Side-chain choices in a minibinder for the glycine cleavage system H protein

The starting design was a 66-residue minibinder with two helices, set against a eukaryotic H protein of the glycine cleavage system. All structures and changes in binding described here came from computation, not experiment.

Target: MLSASRLLARAVPRVGAYNASRSFATKFTPAHEYCKMDGNIATIGVTDFAAAALGDIVFVDLPEVGDDFDKGDSFGSVESVKAASDVYAPVGGTVVEINDVLSDEPGTINTAAETEGWFIKVEMSDSSDADELMDEAAYAKHCEDSS

Starting design: SVAEKMRRLISYIRDLAERRRELRKIKRKGPGSKDSKDEIKELEKEIEEIRKLITELRKELQKELQ

Predicted structure:
């Protein structure tokens, strides 16, 4: 006797049909990391807000494929002429891909942080790690409150 | 010599990143030997020293770029 009620509540077309268009959920940390989820794979980087605050980025220190992290661990850093920032894992997991562009062109983060400037892709060990993260509205309010 | 200071800054940042990578690799292998603990402490000391150099150089650059 399995409880399906959580899954049915999540399915939610209240009128039975709808206009469902699929989009990836993007979640955020207070430290300005983002997490774009596609199944159990999370694409992680820093936001445009963080990139603007750092200024011209000259180096990014990233892990290697196969490295493991827990949620909240530092996995690398971003270095600019004026400042540095550690980068923290929004979700725990294992690195499956690294953005090789950033070793030659770290300034891609300044121009396209949330698209071409992604840092790593991880296979999440527990997809519920993302449940605690900020959605876009909460993150926008966080940026407003901290400016 | 803003260009010279910029080149030095980038060099220190690369040195810092290298030590941090090495530290992560040692910690990933797990504990066990006294040599690993000594190596971790030496790397942490080097990292802290490089961070101080970077901090000072950023201050100098910020003053000169005004």
């Amino acid at each position: 006797m399995l409880s399906a009620s959580r899954l049915l509540a999540r399915a939610v077309p209240r009128v039975g049909a709808y206009n469902a268009s699929r989009s990836f959920a993007t979640k955020f940390t207070p430290a300005h990391e983002y997490c774009k989820m596609d199944g159990n794979i999370a694409t992680i980087g820093v936001t445009d807000f963080a990139a603007a605050a750092l200024g011209d980025i000259v180096f990014v220190d990233l892990p290697e494929v196969g490295d493991d992290f827990d949620k909240g661990d530092s996995f690398g850093s971003v270095e600019s002429v004026k400042a540095a920032s550690d980068v923290y894992a929004p979700v725990g997991g294992t690195v499956v891909e690294i953005n090789d562009v950033l070793s030659d062109e770290p300034g891609t983060i300044n121009t396209a942080a949330e698209t071409e400037g992604w840092f790593i892709k991880v296979e999440m060990s527990d997809s519920s790690d993302a449940d605690e993260l900020m959605d876009e509205a909460a993150y926008a309010k966080h940026c407003e409150d901290s400016s | 010599s803003v260009a010279e200071k910029m080149r030095r800054l980038i060099s220190y940042i690369r040195d810092l990143a290298e030590r941090r990578r090495e530290l992560r690799k040692i910690k990933r292998k797990g504990p066990g030997s006294k040599d690993s603990k000594d190596e971790i402490k030496e790397l942490e000391k080097e990292i802290e020293e490089i961070r101080k150099l970077i901090t000072e150089l950023r201050k100098e650059l910020q003053k000169e770029l005004q």

Helix 1 lay across the target's strands. Its Met6, Leu9, Ile10, Ile13, Arg14 and Ala17 covered a largely nonpolar patch formed by target Val58, Phe59 and Val81. Further along, binder Arg20, Arg21, Arg24, Lys25 and Arg28 met the target's acidic Asp86, Asp61, Glu64 and Asp67. From helix 2, Arg58 reached target Glu79 and the loop from Ser80 to Ala83. Each round was compared with the best design so far, called the parent.

Round 1. R58E was predicted to be deleterious. Arg58 had formed a salt bridge with target Glu79, hydrogen-bonded to the backbone of Ser80, Val81 and Ala83, and lain against that loop. The variant could not be placed reliably, plausibly because glutamate repels Glu79 and cannot donate those hydrogen bonds.

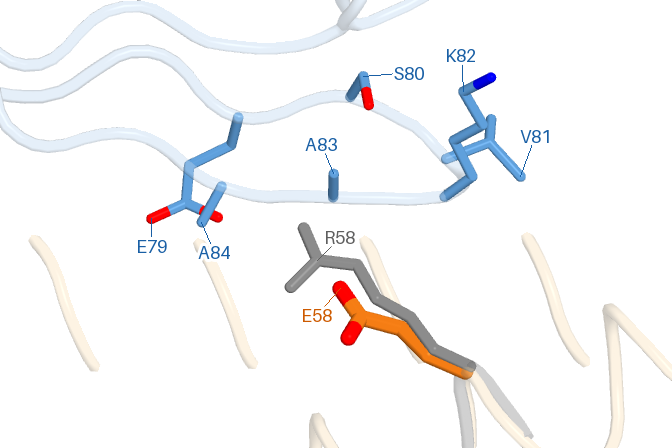
R58E overlaid on the parent's pose beside target Glu79 to Ala84, with the old side chain gray, the new one orange and target residues blue. The close-ups each come from a single predicted structure, whose polar contacts are dashed; the text follows the consensus of the predictions, so the two can differ.

Round 2. R20Y ranked worse. Arg20 had paired with target Asp86 and hydrogen-bonded to Ser77, whereas the tyrosine variant had no dependable binding mode. Tyrosine can donate a hydrogen bond, but it lacks the charge that probably suited Asp86.

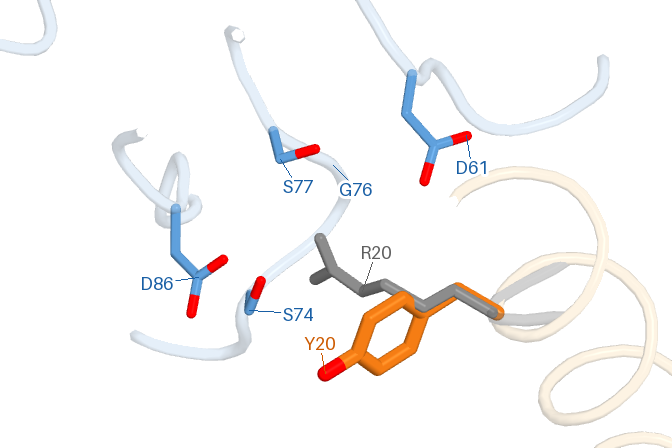
R20Y overlaid on the parent's pose near target Asp61, Ser77 and Asp86.

Round 3. R58H was expected to give a weaker binder, and its position on the target was uncertain. Histidine is shorter than arginine and mostly neutral, so it was probably a poor partner for target Glu79 and the loop backbone.

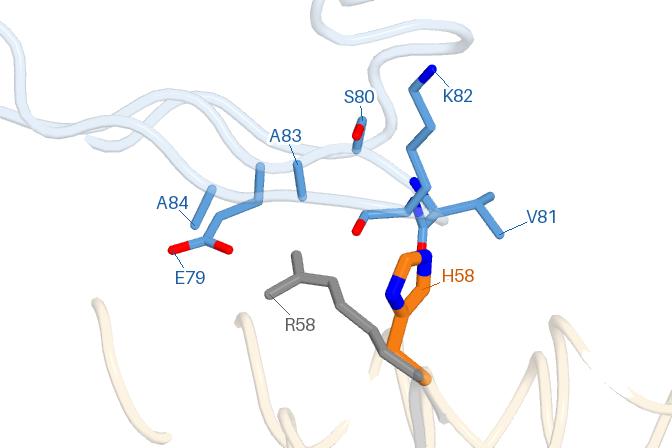
R58H overlaid on the parent's pose beside target Glu79 to Ala84.

Round 4. R58Y was inferior by the score, again without a trustworthy model of the complex. A rigid, uncharged ring might cover target Val81, but it could not replace the salt bridge to Glu79.

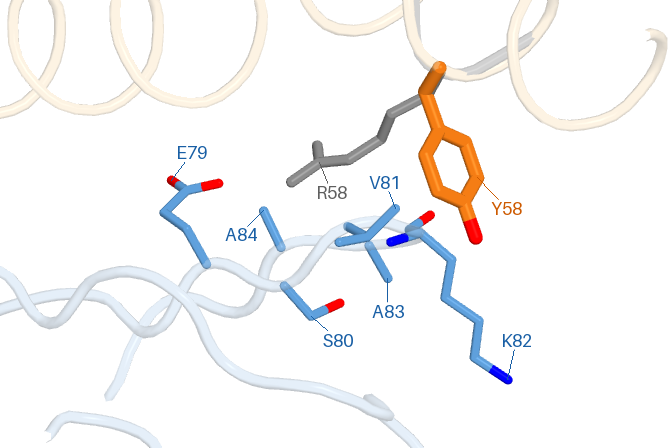
R58Y overlaid on the parent's pose beside target Glu79 to Ala84.

Round 5. R58K was predicted to boost binding and became the parent. Lysine kept the salt bridge to target Glu79, the hydrogen bond to the Ser80 backbone and the packing against Val81, while giving up arginine's other loop contacts. Elsewhere, binder Arg21 gained a hydrogen bond to the backbone of target Leu62, Arg20 lost its bond to Ser77, and Arg28 lost its salt bridge to Asp67. Keeping the charge likely preserved the site, but the contacts did not explain the improvement.

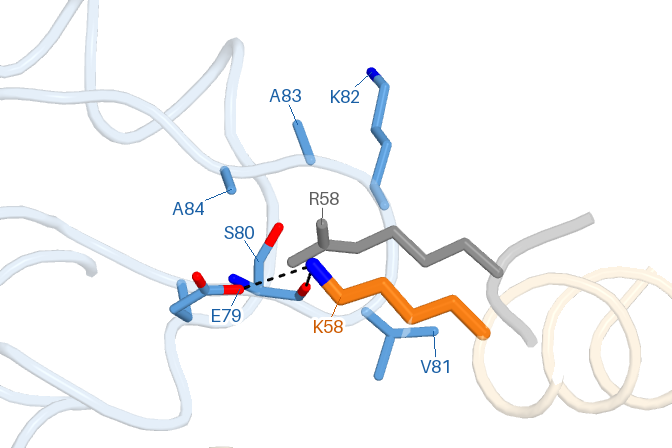
R58K beside target Glu79 and the loop residues Ser80 to Ala83.

Round 6. I13L+K25R ranked far better, and both substitutions were carried forward. Leu13 rested on target Phe59 and Glu79 as isoleucine had, while Arg25 only grazed Glu64, with which lysine had formed a salt bridge. Binder Met6 gained contact with target Val58, and Arg21 with Glu64. Helix 1 may have settled more snugly, but neither substitution could be credited alone.

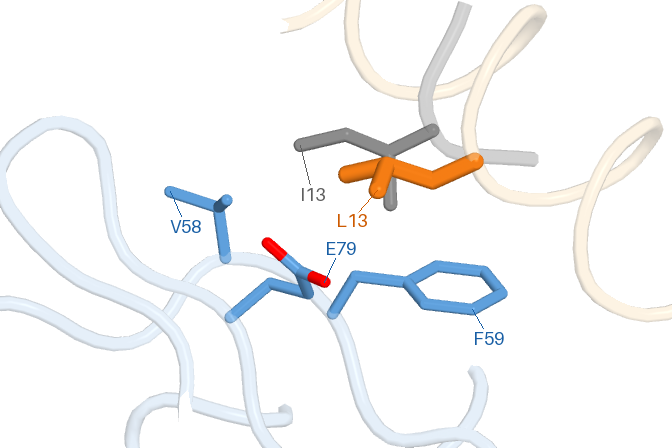
I13L among target Val58, Phe59 and Glu79.

Round 7. K58R was predicted to diminish binding. Lys58 in this parent also bonded to the backbone of target Ala83, and arginine added a bond to the Val81 backbone and packing on Lys82 and Ala83. However, binder Met6 left target Val58, and Arg20 lost its salt bridge to Asp86. The larger side chain may have gripped the loop at the expense of helix 1.

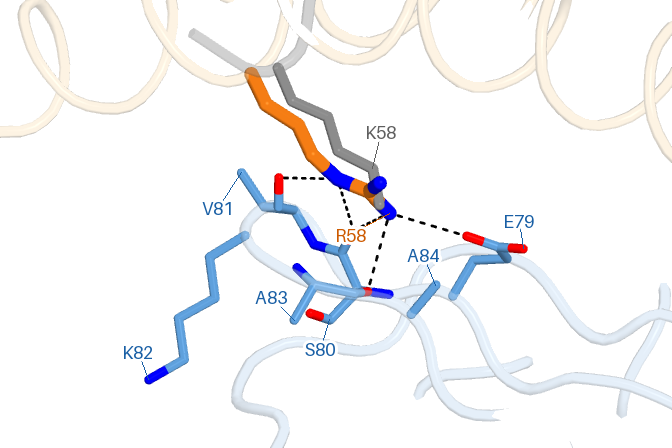
K58R beside target Glu79 to Ala84.

Round 8. R14A was predicted to be neutral, so the parent was kept. Alanine still touched target Phe59, which suggested that the part of the side chain nearest the helix supplied the useful contact and that the charge added little.

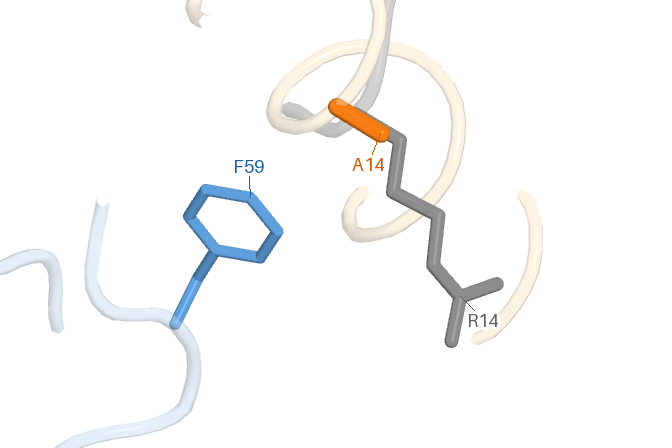
R14A next to target Phe59.

Round 9. K58R+L61V was far inferior by the score. Arg58 retained the salt bridge to target Glu79 and spread over the loop, though without the bond to the Ala83 backbone. Binder Leu61 had packed against target Val81, which the shorter valine scarcely reached. A new hydrogen bond from binder Gln62 to the target's Lys82 backbone did not compensate. Since K58R alone had cost less, L61V probably added to the loss.

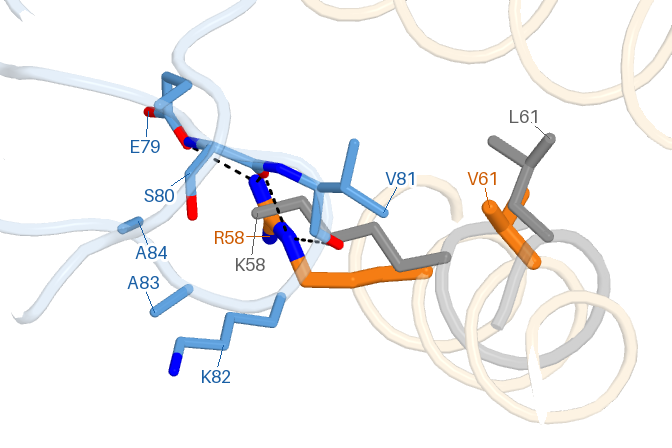
K58R+L61V beside target Glu79 to Ala84.

Round 10. R20W was predicted to be deleterious. The salt bridge to target Asp86 disappeared, and tryptophan found no lasting contact in its place. Aromatic bulk appeared to be of little use at this polar spot.

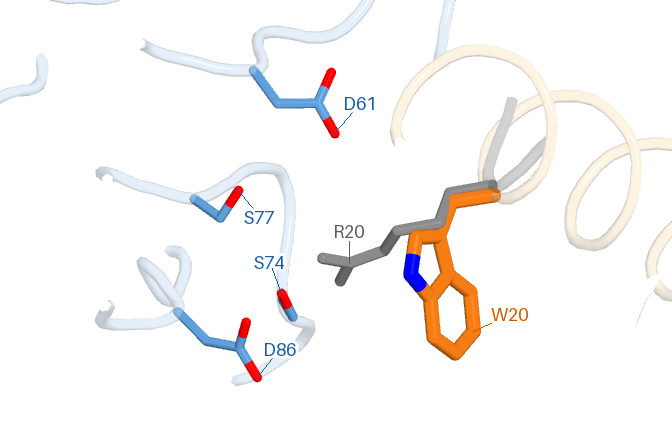
R20W near target Asp61, Ser74, Ser77 and Asp86.

Round 11. K58Y was expected to give a much weaker binder, and no reliable arrangement on the target emerged. As in round 4, the likely cause was the loss of a flexible cation able to reach both target Glu79 and the loop backbone.

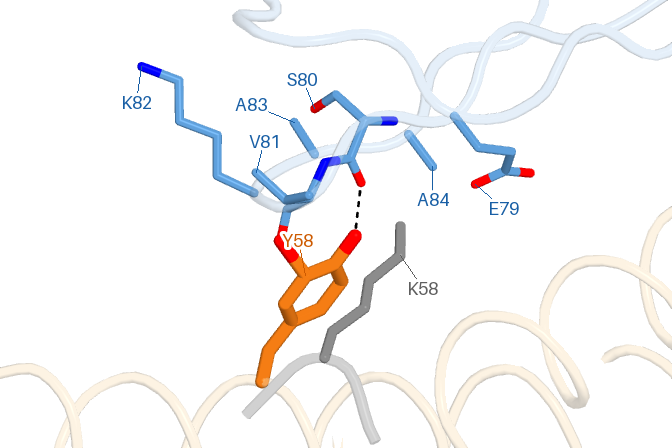
K58Y beside target Glu79 to Ala84.

Round 12. L13V ranked far worse. Valine still touched target Phe59 and Glu79, and binder Lys58 gained packing on Glu79, but the Met6 and Arg21 contacts acquired in round 6 were lost. Valine is shorter than leucine and, like isoleucine, branches next to the backbone, which is less favorable in a helix. Leucine's shape may therefore have helped seat helix 1.

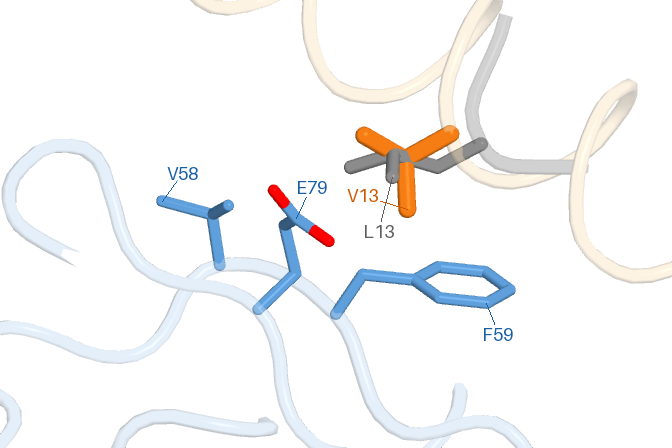
L13V among target Val58, Phe59 and Glu79.

Round 13. R20I was inferior by the score. Isoleucine made no persistent contact with the target, and being short and nonpolar, it offered nothing to replace the pairing with target Asp86.

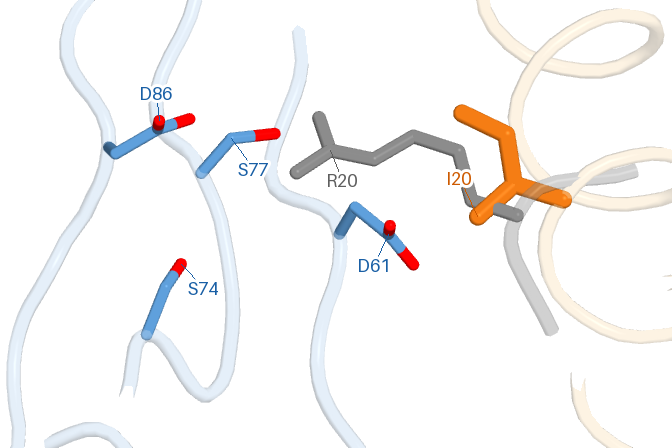
R20I near target Asp61, Ser74, Ser77 and Asp86.

Round 14. R20L was predicted to diminish binding. Leucine gave up the salt bridge to target Asp86 and merely brushed Asp61. Binder Met6 also lost target Val58, and Lys58 lost its bond to the Ala83 backbone. Leucine suits helices well, so the missing charge was the likelier cause, as with tyrosine, tryptophan and isoleucine here.

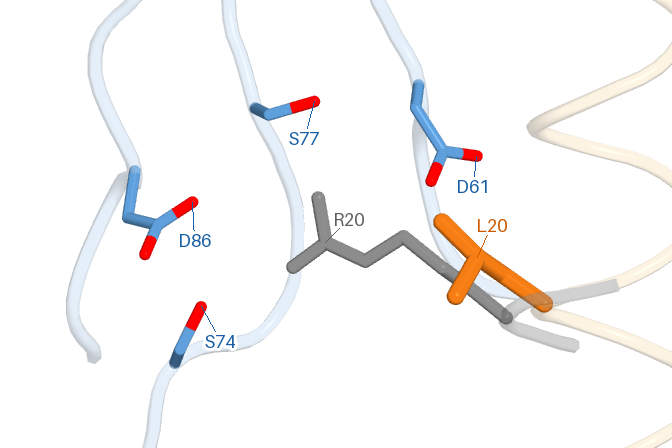
R20L near target Asp61, Ser74, Ser77 and Asp86.

Round 15. R25T+K58L was predicted to be strongly deleterious, and the complex could not be modelled with confidence. Arg25 had made only marginal contact with target Glu64, whereas Lys58 had held Glu79 and the loop. The earlier results at binder position 58 made K58L the likelier cause, although the two effects were not separated.

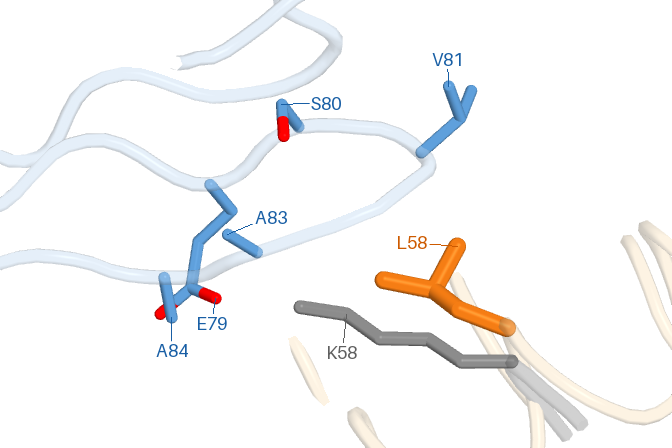
K58L beside target Glu79, Ser80, Val81, Ala83 and Ala84.

Round 16. R28H was predicted to be beneficial and became the parent. Arg28 had hardly reached target Asp67, whereas histidine packed against Asp68 and Phe69. Binder Arg24 now lay against target Phe75 and hydrogen-bonded to its backbone, and Arg25 formed a salt bridge with Asp67. In exchange, Arg21 lost its packing on target Glu64, and Lys58 its bond to Ala83. The compact ring may have let this end of helix 1 sit closer to the target.

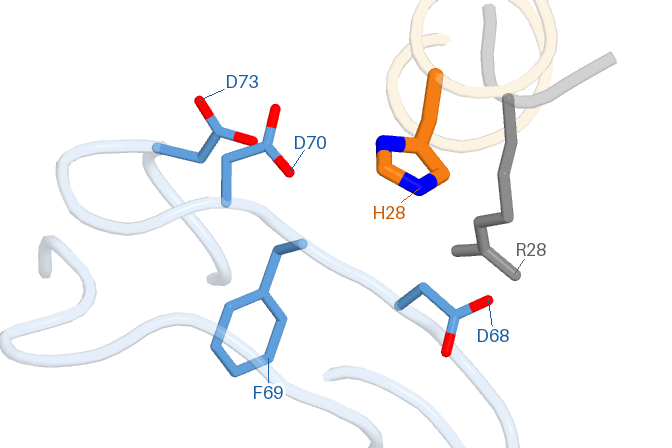
R28H near target Asp68, Phe69, Asp70 and Asp73, with the parent overlaid on the variant's pose.

Round 17. K29R ranked about the same and was not kept. Neither side chain engaged the target consistently, so exchanging one cation for another presumably mattered little.

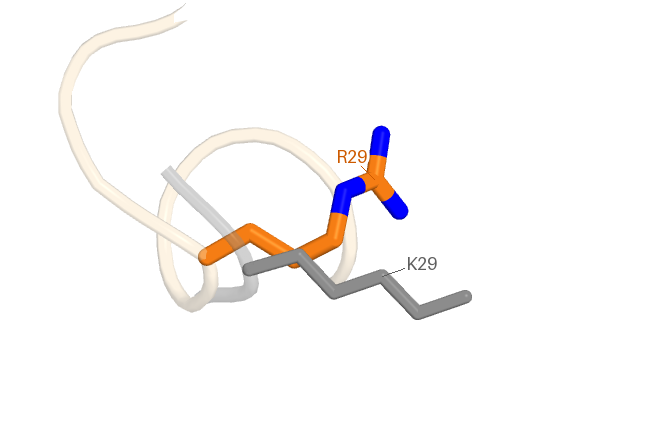
K29R, with no target residue close enough to be drawn.

The best design overall came from round 16 and carried I13L+K25R+R28H+R58K. It ranked far better than the start, and its interface was predicted with confidence.

Final design: SVAEKMRRLISYLRDLAERRRELRRIKHKGPGSKDSKDEIKELEKEIEEIRKLITELKKELQKELQ

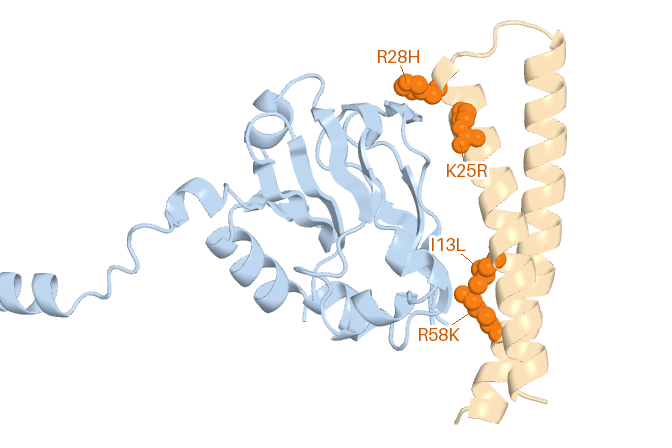
The final complex, with the target pale blue, the binder pale orange and the side chains that differ from the start as orange spheres.

The predictions favored a binder that covered this target's nonpolar patch and met the nearby acids with long, positive side chains. Binder Met6, Ile10, Leu13 and Ala17 lay across target Val58, Phe59 and Val81. Leucine was much preferred to valine at position 13 and probably also suited binder position 61, beside target Val81. Position 14 tolerated alanine, and position 29 was indifferent to lysine or arginine.

Among the charged positions, binder 58 needed a cation for target Glu79 and the adjoining loop, with lysine favored over arginine, and position 20 favored arginine for Asp86. Binder Arg21 and Arg24 paired with target Asp61, and Arg25 with Glu64 and Asp67, although their individual contributions were not tested. At position 28, histidine against target Asp68 and Phe69 was preferred to arginine. The choices to avoid were acidic or uncharged side chains at binder position 58, aromatic or aliphatic ones at 20, and a shortened one at 13.